A binder that settles against a helical surface must cover greasy side chains while satisfying the charged and polar groups around them. On this target, an Hpt domain-containing protein from Sulfuricurvum sp., a phenylalanine, a leucine and a methionine lie among histidines, threonines and acidic residues. The binder is a nanobody, numbered sequentially along its chain, as is the target. All structures and changes in binding described here are computed, and none has been checked by experiment.

Target sequence: MMDNTLYIEGIDIKSALGRVAGNEKLLRKLLGRFVETQTDAITRIKTAIALNDLETAIRESHTIKGLAGNFGANTLFHNAETLEFLLREPMRDHLDEVLLTLEIEFKQIMKKITVSLAITEVSPQTNLQ

Starting nanobody: QVQLVETGGGLVQAGGSLRLSCAASGSTSNIAFMGWFRQAPGKEREFVATILWYFNKAYYADSVKGRFTISRDNGKNMVYLQMHSLKPEDTAIYYCAALVRDSPGSADSTYYWGQGTQVTVSS

Computed backbone of the complex, before any changes:
Amino acid sequence: MMDNTLYIEGIDIKSALGRVAGNEKLLRKLLGRFVETQTDAITRIKTAIALNDLETAIRESHTIKGLAGNFGANTLFHNAETLEFLLREPMRDHLDEVLLTLEIEFKQIMKKITVSLAITEVSPQTNLQ
Amino acid sequence: QVQLVETGGGLVQAGGSLRLSCAASGSTSNIAFMGWFRQAPGKEREFVATILWYFNKAYYADSVKGRFTISRDNGKNMVYLQMHSLKPEDTAIYYCAALVRDSPGSADSTYYWGQGTQVTVSS
Repeated sequence: MMDNTLYIEGIDIKSALGRVAGNEKLLRKLLGRFVETQTDAITRIKTAIALNDLETAIRESHTIKGLAGNFGANTLFHNAETLEFLLREPMRDHLDEVLLTLEIEFKQIMKKITVSLAITEVSPQTNLQ
Repeated sequence: QVQLVETGGGLVQAGGSLRLSCAASGSTSNIAFMGWFRQAPGKEREFVATILWYFNKAYYADSVKGRFTISRDNGKNMVYLQMHSLKPEDTAIYYCAALVRDSPGSADSTYYWGQGTQVTVSS
């Protein structure tokens, strides 16, 4: 039968649980909060880069990197790390490629979190009317 | 703690080639990338090339694109900078650098630097 254990492709759940002392309910809340509050993160980075506001773009990339590290989202972590490095070493030629790669991974992780939280929160009693 | 040792510097005529090597030792499990910076007399240190550990992908400063190639030795913490079509403007002390994450998954990282190796390109 369906296992209610939290699983999200692309996220190291064991590592993330370790950071919250095994509190899965807290981890689910933090993941949900991440989805709710970070919807516009990629747009903010793109806007900052377009305005040549590298300080803001670096700060936003660093924030995504930190959040990804906390949740064990390893590919997202390394994509954000790459973007942060390129912004600090102003390598304009590569920014579009890395930003697109980061955007794709970010959207996929957000979707996978949202789906996983919805599935594991569905009660068998939902259809007893 | 990471220690970096460069080799391969020297004197070469314009248009010539050199290959720099860098070996990393110590606590190397959290290397994010290794690369090369250079500093010419009277100038600030500038980025030259890097290779990212996780993606195994190289990036270059505009001034060296098409002339320099960075690579790494799989199975060793070694990087190489193959320099072709050298110009007098490439004359500098070349420093190996490694950015090492403070712990696994940490957003915070520390740079480690080698002692530098002199590259001199004569006309």

Each step mutates the nanobody and is compared with the working design, the best one so far.

The first step combines Y59T and R101W. In CDR2, Y59 lies against target T82, L86, M91, H94 and V98; in CDR3, R101 rests on target F77 and forms a salt bridge with E81. The variant should bind far less tightly than the working design. No reliable complex emerges, so neither the shortened side chain nor the bulky indole can be singled out.

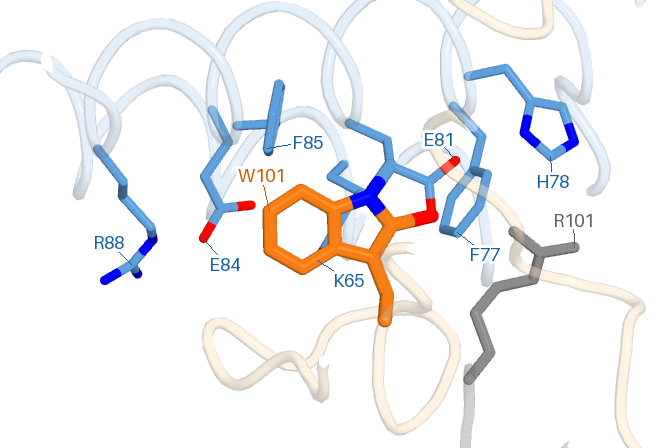
R101W near target F77, H78 and E81, with the old side chain gray, the new one orange and target residues blue. In every panel, a dashed line is a polar contact in that particular model; a bond that most other predictions lack is treated as absent in the text.

Next come T50Y and Y59I, both in CDR2. T50 touches target F85, beside the patch that Y59 covers. Relative to the working design, the pair makes the predicted interaction weaker. Y50 reaches target F85, L86 and M91, while I59 keeps only H94. Binder F47 loses target F85 and binder A107 loses its packing against target K65, suggesting that the new ring unsettles the fit.

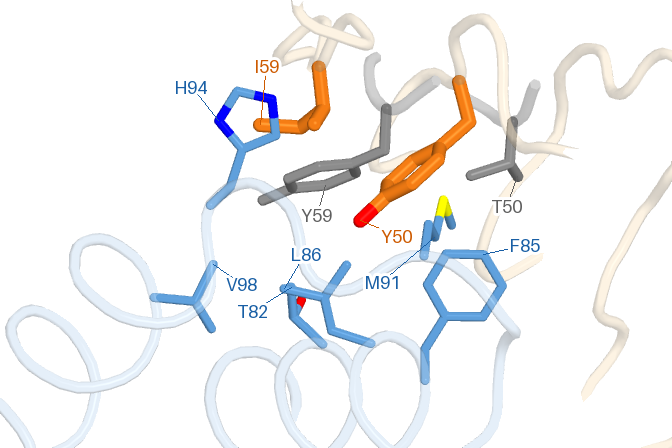
T50Y and Y59I near target F85, L86, M91 and H94.

Y54F removes the hydroxyl from a CDR2 ring that leans on target H78. The model reports essentially unaltered binding. F54 keeps H78 and adds target T75, so the hydroxyl appears dispensable.

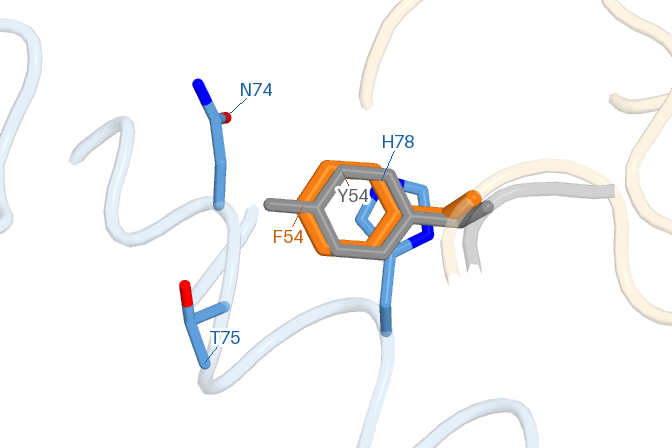
Y54F beside target N74, T75 and H78.

R101P replaces the arginine that meets target F77 and E81. Predicted affinity is about the same. Proline only grazes E81, but binder Y54 and F55 now reach target T75, Y54 with a hydrogen bond. Either the salt bridge is worth little or these gains offset its loss.

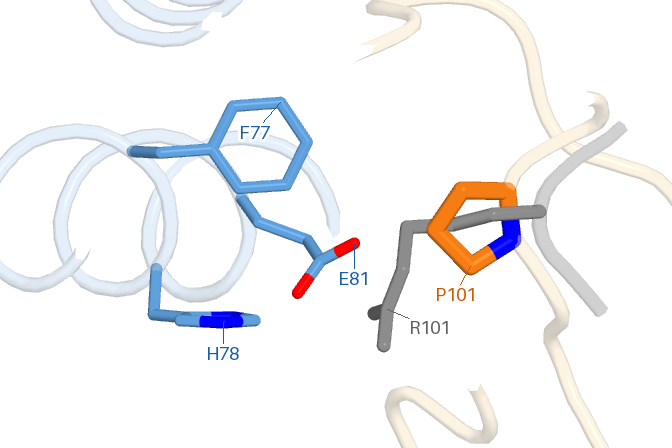
R101P beside target F77, H78 and E81.

T50I and K57Y alter the threonine against target F85 and the CDR2 lysine paired with target E97. Think of this as a large predicted downgrade. The model cannot place the variant with confidence. Tyrosine cannot form the salt bridge, but the larger residue at 50 may also contribute.

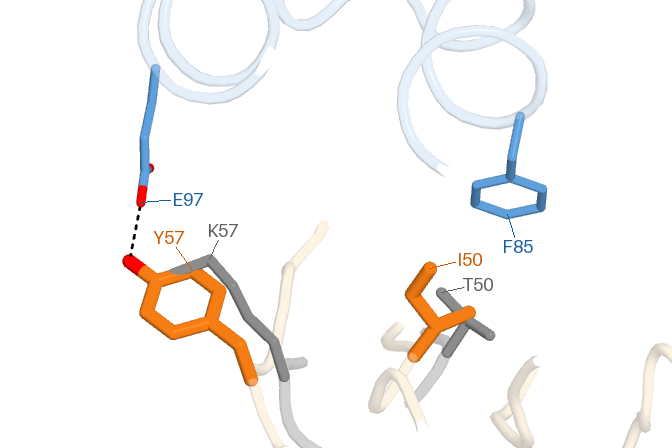
T50I and K57Y with target F85 and E97.

F33H and Y111F change a CDR1 ring that sits on target F85 and a CDR3 ring that brushes target F85 and E89. When the pair is modeled, the complex is destabilized. H33 still meets F85, F111 has no lasting contact, and the backbone of binder P104 gains a hydrogen bond to target R19. A polar imidazole may suit F85 less well, though the two effects are not separated.

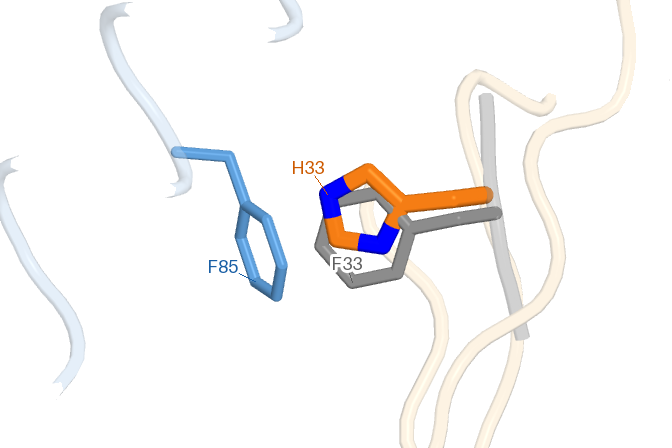
F33H beside target F85.

A32V enlarges a CDR1 residue that only skims target E81. This variant should bind much less tightly. No dependable binding arrangement is found, and so faint an original contact does not explain why. A branched side chain may distort the loop.

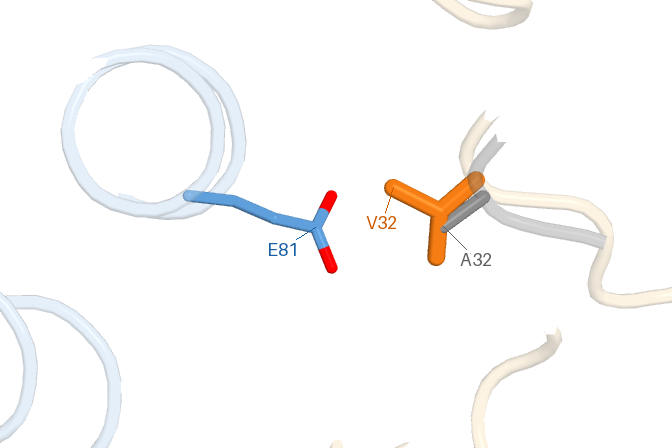
A32V near target E81.

F33R puts a charge in place of the ring against target F85. Relative to the working design, the predicted interaction is far weaker. The complex cannot be modeled reliably. Although target E81 is nearby, the position probably needs a nonpolar partner for F85.

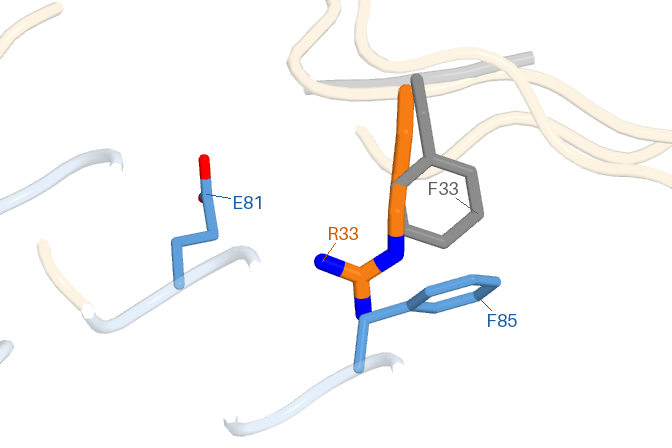
F33R near target E81 and F85, with the variant laid onto the earlier design's pose.

Y54E exchanges the ring on target H78 for a carboxylate. The model reports impaired binding. E54 hydrogen-bonds to H78, and binder F33 and P104 gain contacts with target T82 and R19, respectively. However, binder L52 loses target T82 and binder F55 loses target N79. Since phenylalanine is tolerated at 54, ring packing seems more valuable than the new hydrogen bond.

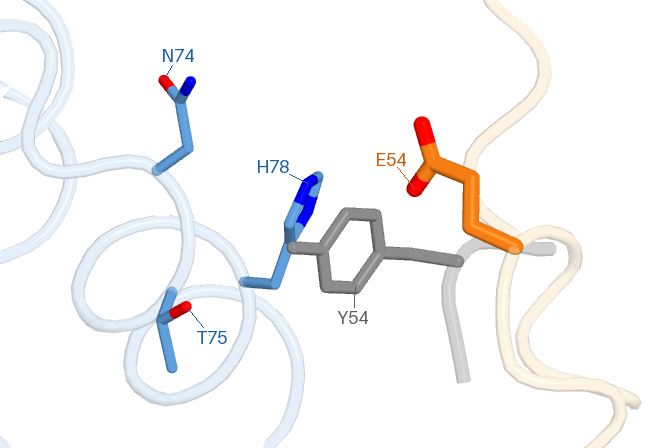
Y54E beside target N74, T75 and H78.

F55S is paired with S106Y. F55 of CDR2 covers target H78 and N79, while S106 of CDR3 just reaches target F77. Predicted affinity is compromised. S55 makes no stable contact, and Y106 merely brushes target R19 and F77. The likely cost is an engaged ring traded for one with little to cover.

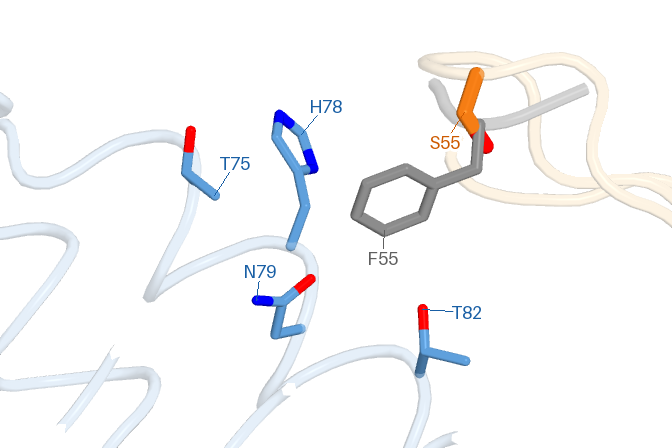
F55S near target T75, H78, N79 and T82.

K57D reverses the charge of the lysine paired with target E97. Think of it as a severe downgrade to predicted binding. No credible complex is obtained. Aspartate would face another acid, and together with the earlier K57Y variant this suggests that the positive charge matters.

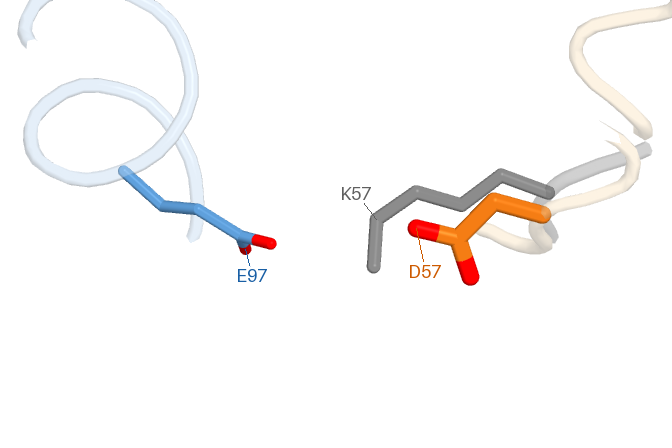
K57D near target E97, with the variant laid onto the earlier design's pose.

F33W and G105E enlarge the ring on target F85 and a CDR3 glycine lying loosely by target R19, G69 and F77. In the model, the complex is destabilized. W33 retains F85. E105 forms a salt bridge with target R19 and a hydrogen bond to S15, but approaches the acidic D12, and binder A107 loses its backbone hydrogen bond to target K65. These costs, or the indole's bulk, may outweigh the gains.

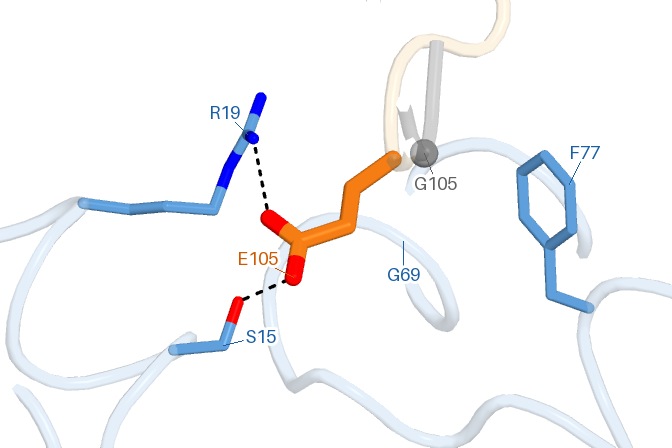
G105E among target S15, R19, G69 and F77.

M34L in CDR1 and D102E in CDR3 change residues with no persistent target contact. The variant should bind about as well as the working design. Neither replacement engages the target, as is reasonable for conservative changes away from the contact surface.

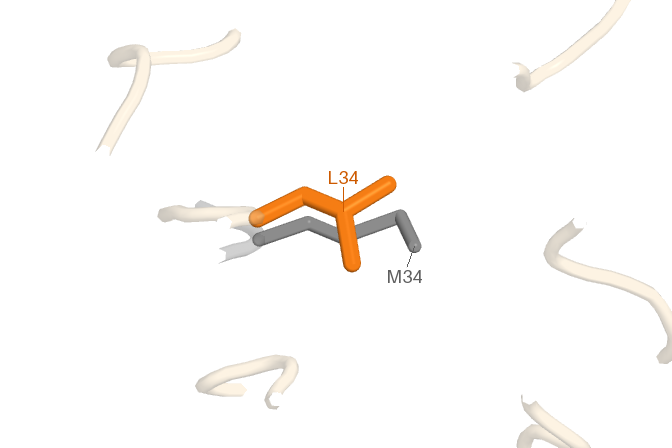
M34L, with no target residue close enough to be drawn.

Y54F returns with G105A, changing the ring on target H78 and the glycine near target R19, G69 and F77. The pair makes the predicted interaction neither stronger nor weaker. F54 keeps H78, and A105 settles against G69. Because Y54F alone is neutral, the added methyl group seems to contribute little.

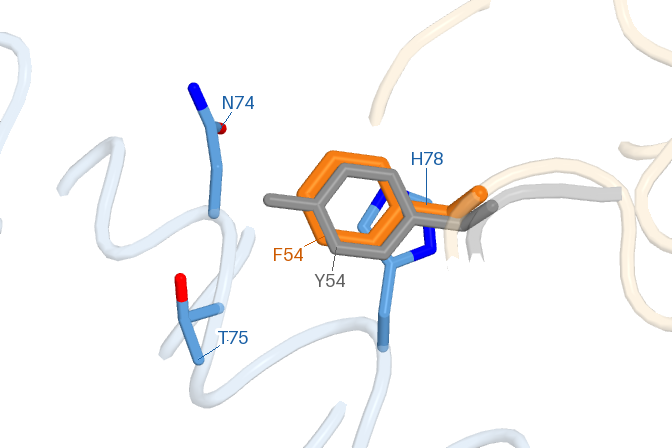
Y54F beside target N74, T75 and H78.

Y59L and G105Y act on the tyrosine spanning target T82, L86, M91, H94 and V98, and on that same glycine. The model reports improved binding, and this becomes the working design, the first to displace the start. L59 touches only H94, and binder A107 loses its packing against target K65. Y105, however, lies across target N74, F77 and H78 and hydrogen-bonds to H78. This added surface is a plausible source of the gain, though neither mutation is tested alone.

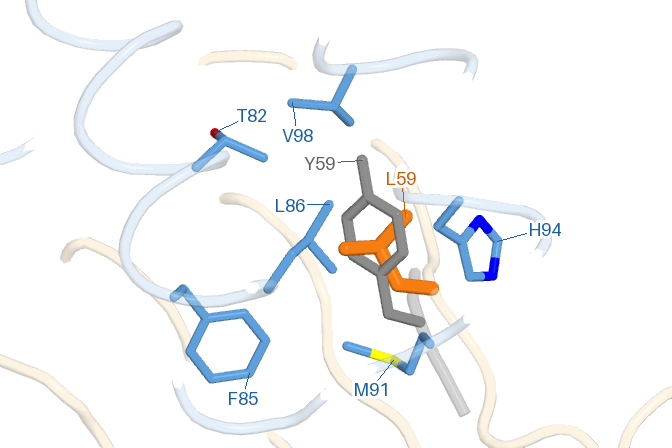
Y59L near target T82, L86, M91, H94 and V98.

F33L replaces a ring that now contacts both target E81 and F85. Predicted affinity is effectively unaltered, and the working design keeps F33. L33 retains F85 and binder A32 takes up E81, while binder F47 loses target E89. Position 33 apparently needs hydrophobic character more than aromaticity.

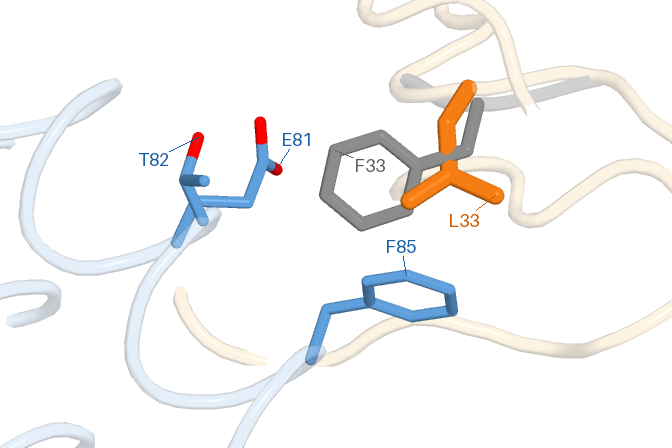
F33L beside target E81, T82 and F85.

Y54I is combined with R101K. Y54 now hydrogen-bonds to target T75 as well as resting on H78, and R101 still meets target F77 and E81. Think of the pair as a major predicted downgrade. The model finds no trustworthy placement. The earlier tolerance of proline at 101 points toward the lost ring at 54, but that was a different working design, and lysine may have its own cost.

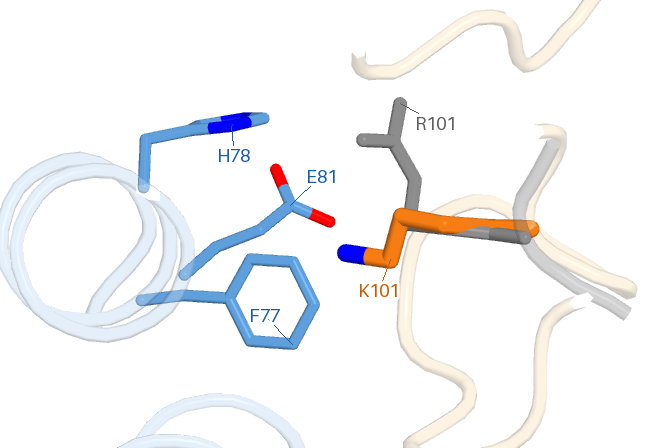
R101K near target F77, H78 and E81, with the variant laid onto the earlier design's pose.

L52Q places an amide where a CDR2 leucine touches target T82. When it is modeled, the complex is stabilized, and the mutation joins the working design. Q52 keeps the packing and adds a hydrogen bond to T82. Binder F33 gains target T82, binder F55 gains target T75, and binder L99 gains target F85. Glutamine probably suits a threonine because it can both cover it and satisfy a polar group.

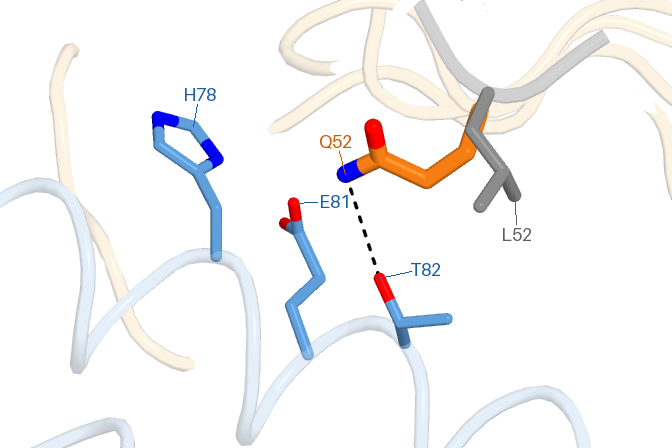
L52Q beside target H78, E81 and T82.

The best design overall carries L52Q, Y59L and G105Y. It is predicted to bind far better than the start, through a confidently modeled interface.

Final nanobody: QVQLVETGGGLVQAGGSLRLSCAASGSTSNIAFMGWFRQAPGKEREFVATIQWYFNKALYADSVKGRFTISRDNGKNMVYLQMHSLKPEDTAIYYCAALVRDSPYSADSTYYWGQGTQVTVSS

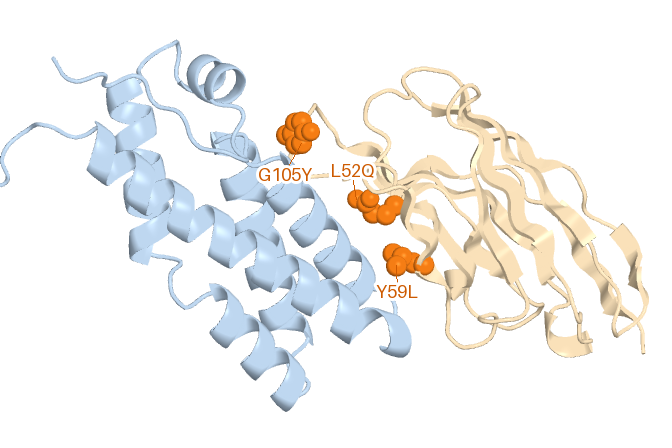
The final complex, with the target pale blue, the binder pale orange and side chains that differ from the start as orange spheres.

The predictions favor a nonpolar surround for target F85, supplied by binder F33, F47 and L99 along with the small T50; leucine also serves at 33. Around target H78 they favor aromatic rings at binder 54, 55 and 105, with tyrosine or phenylalanine acceptable at 54. The support for 55 and 105, like that for leucine at 59 against target H94, comes only from paired mutations. Target T82 is best served by glutamine at 52, and target E97 by lysine at 57. Binder K65 and R101 also pair with target D93 and E81, although the latter bridge appears replaceable.

The predictions disfavor arginine at binder position 33, an acid at 54 or 57, and valine at 32. Larger residues at 50 also warrant caution, though they appear only alongside other mutations. Across this site, a new polar bond seems most useful when the surrounding packing survives.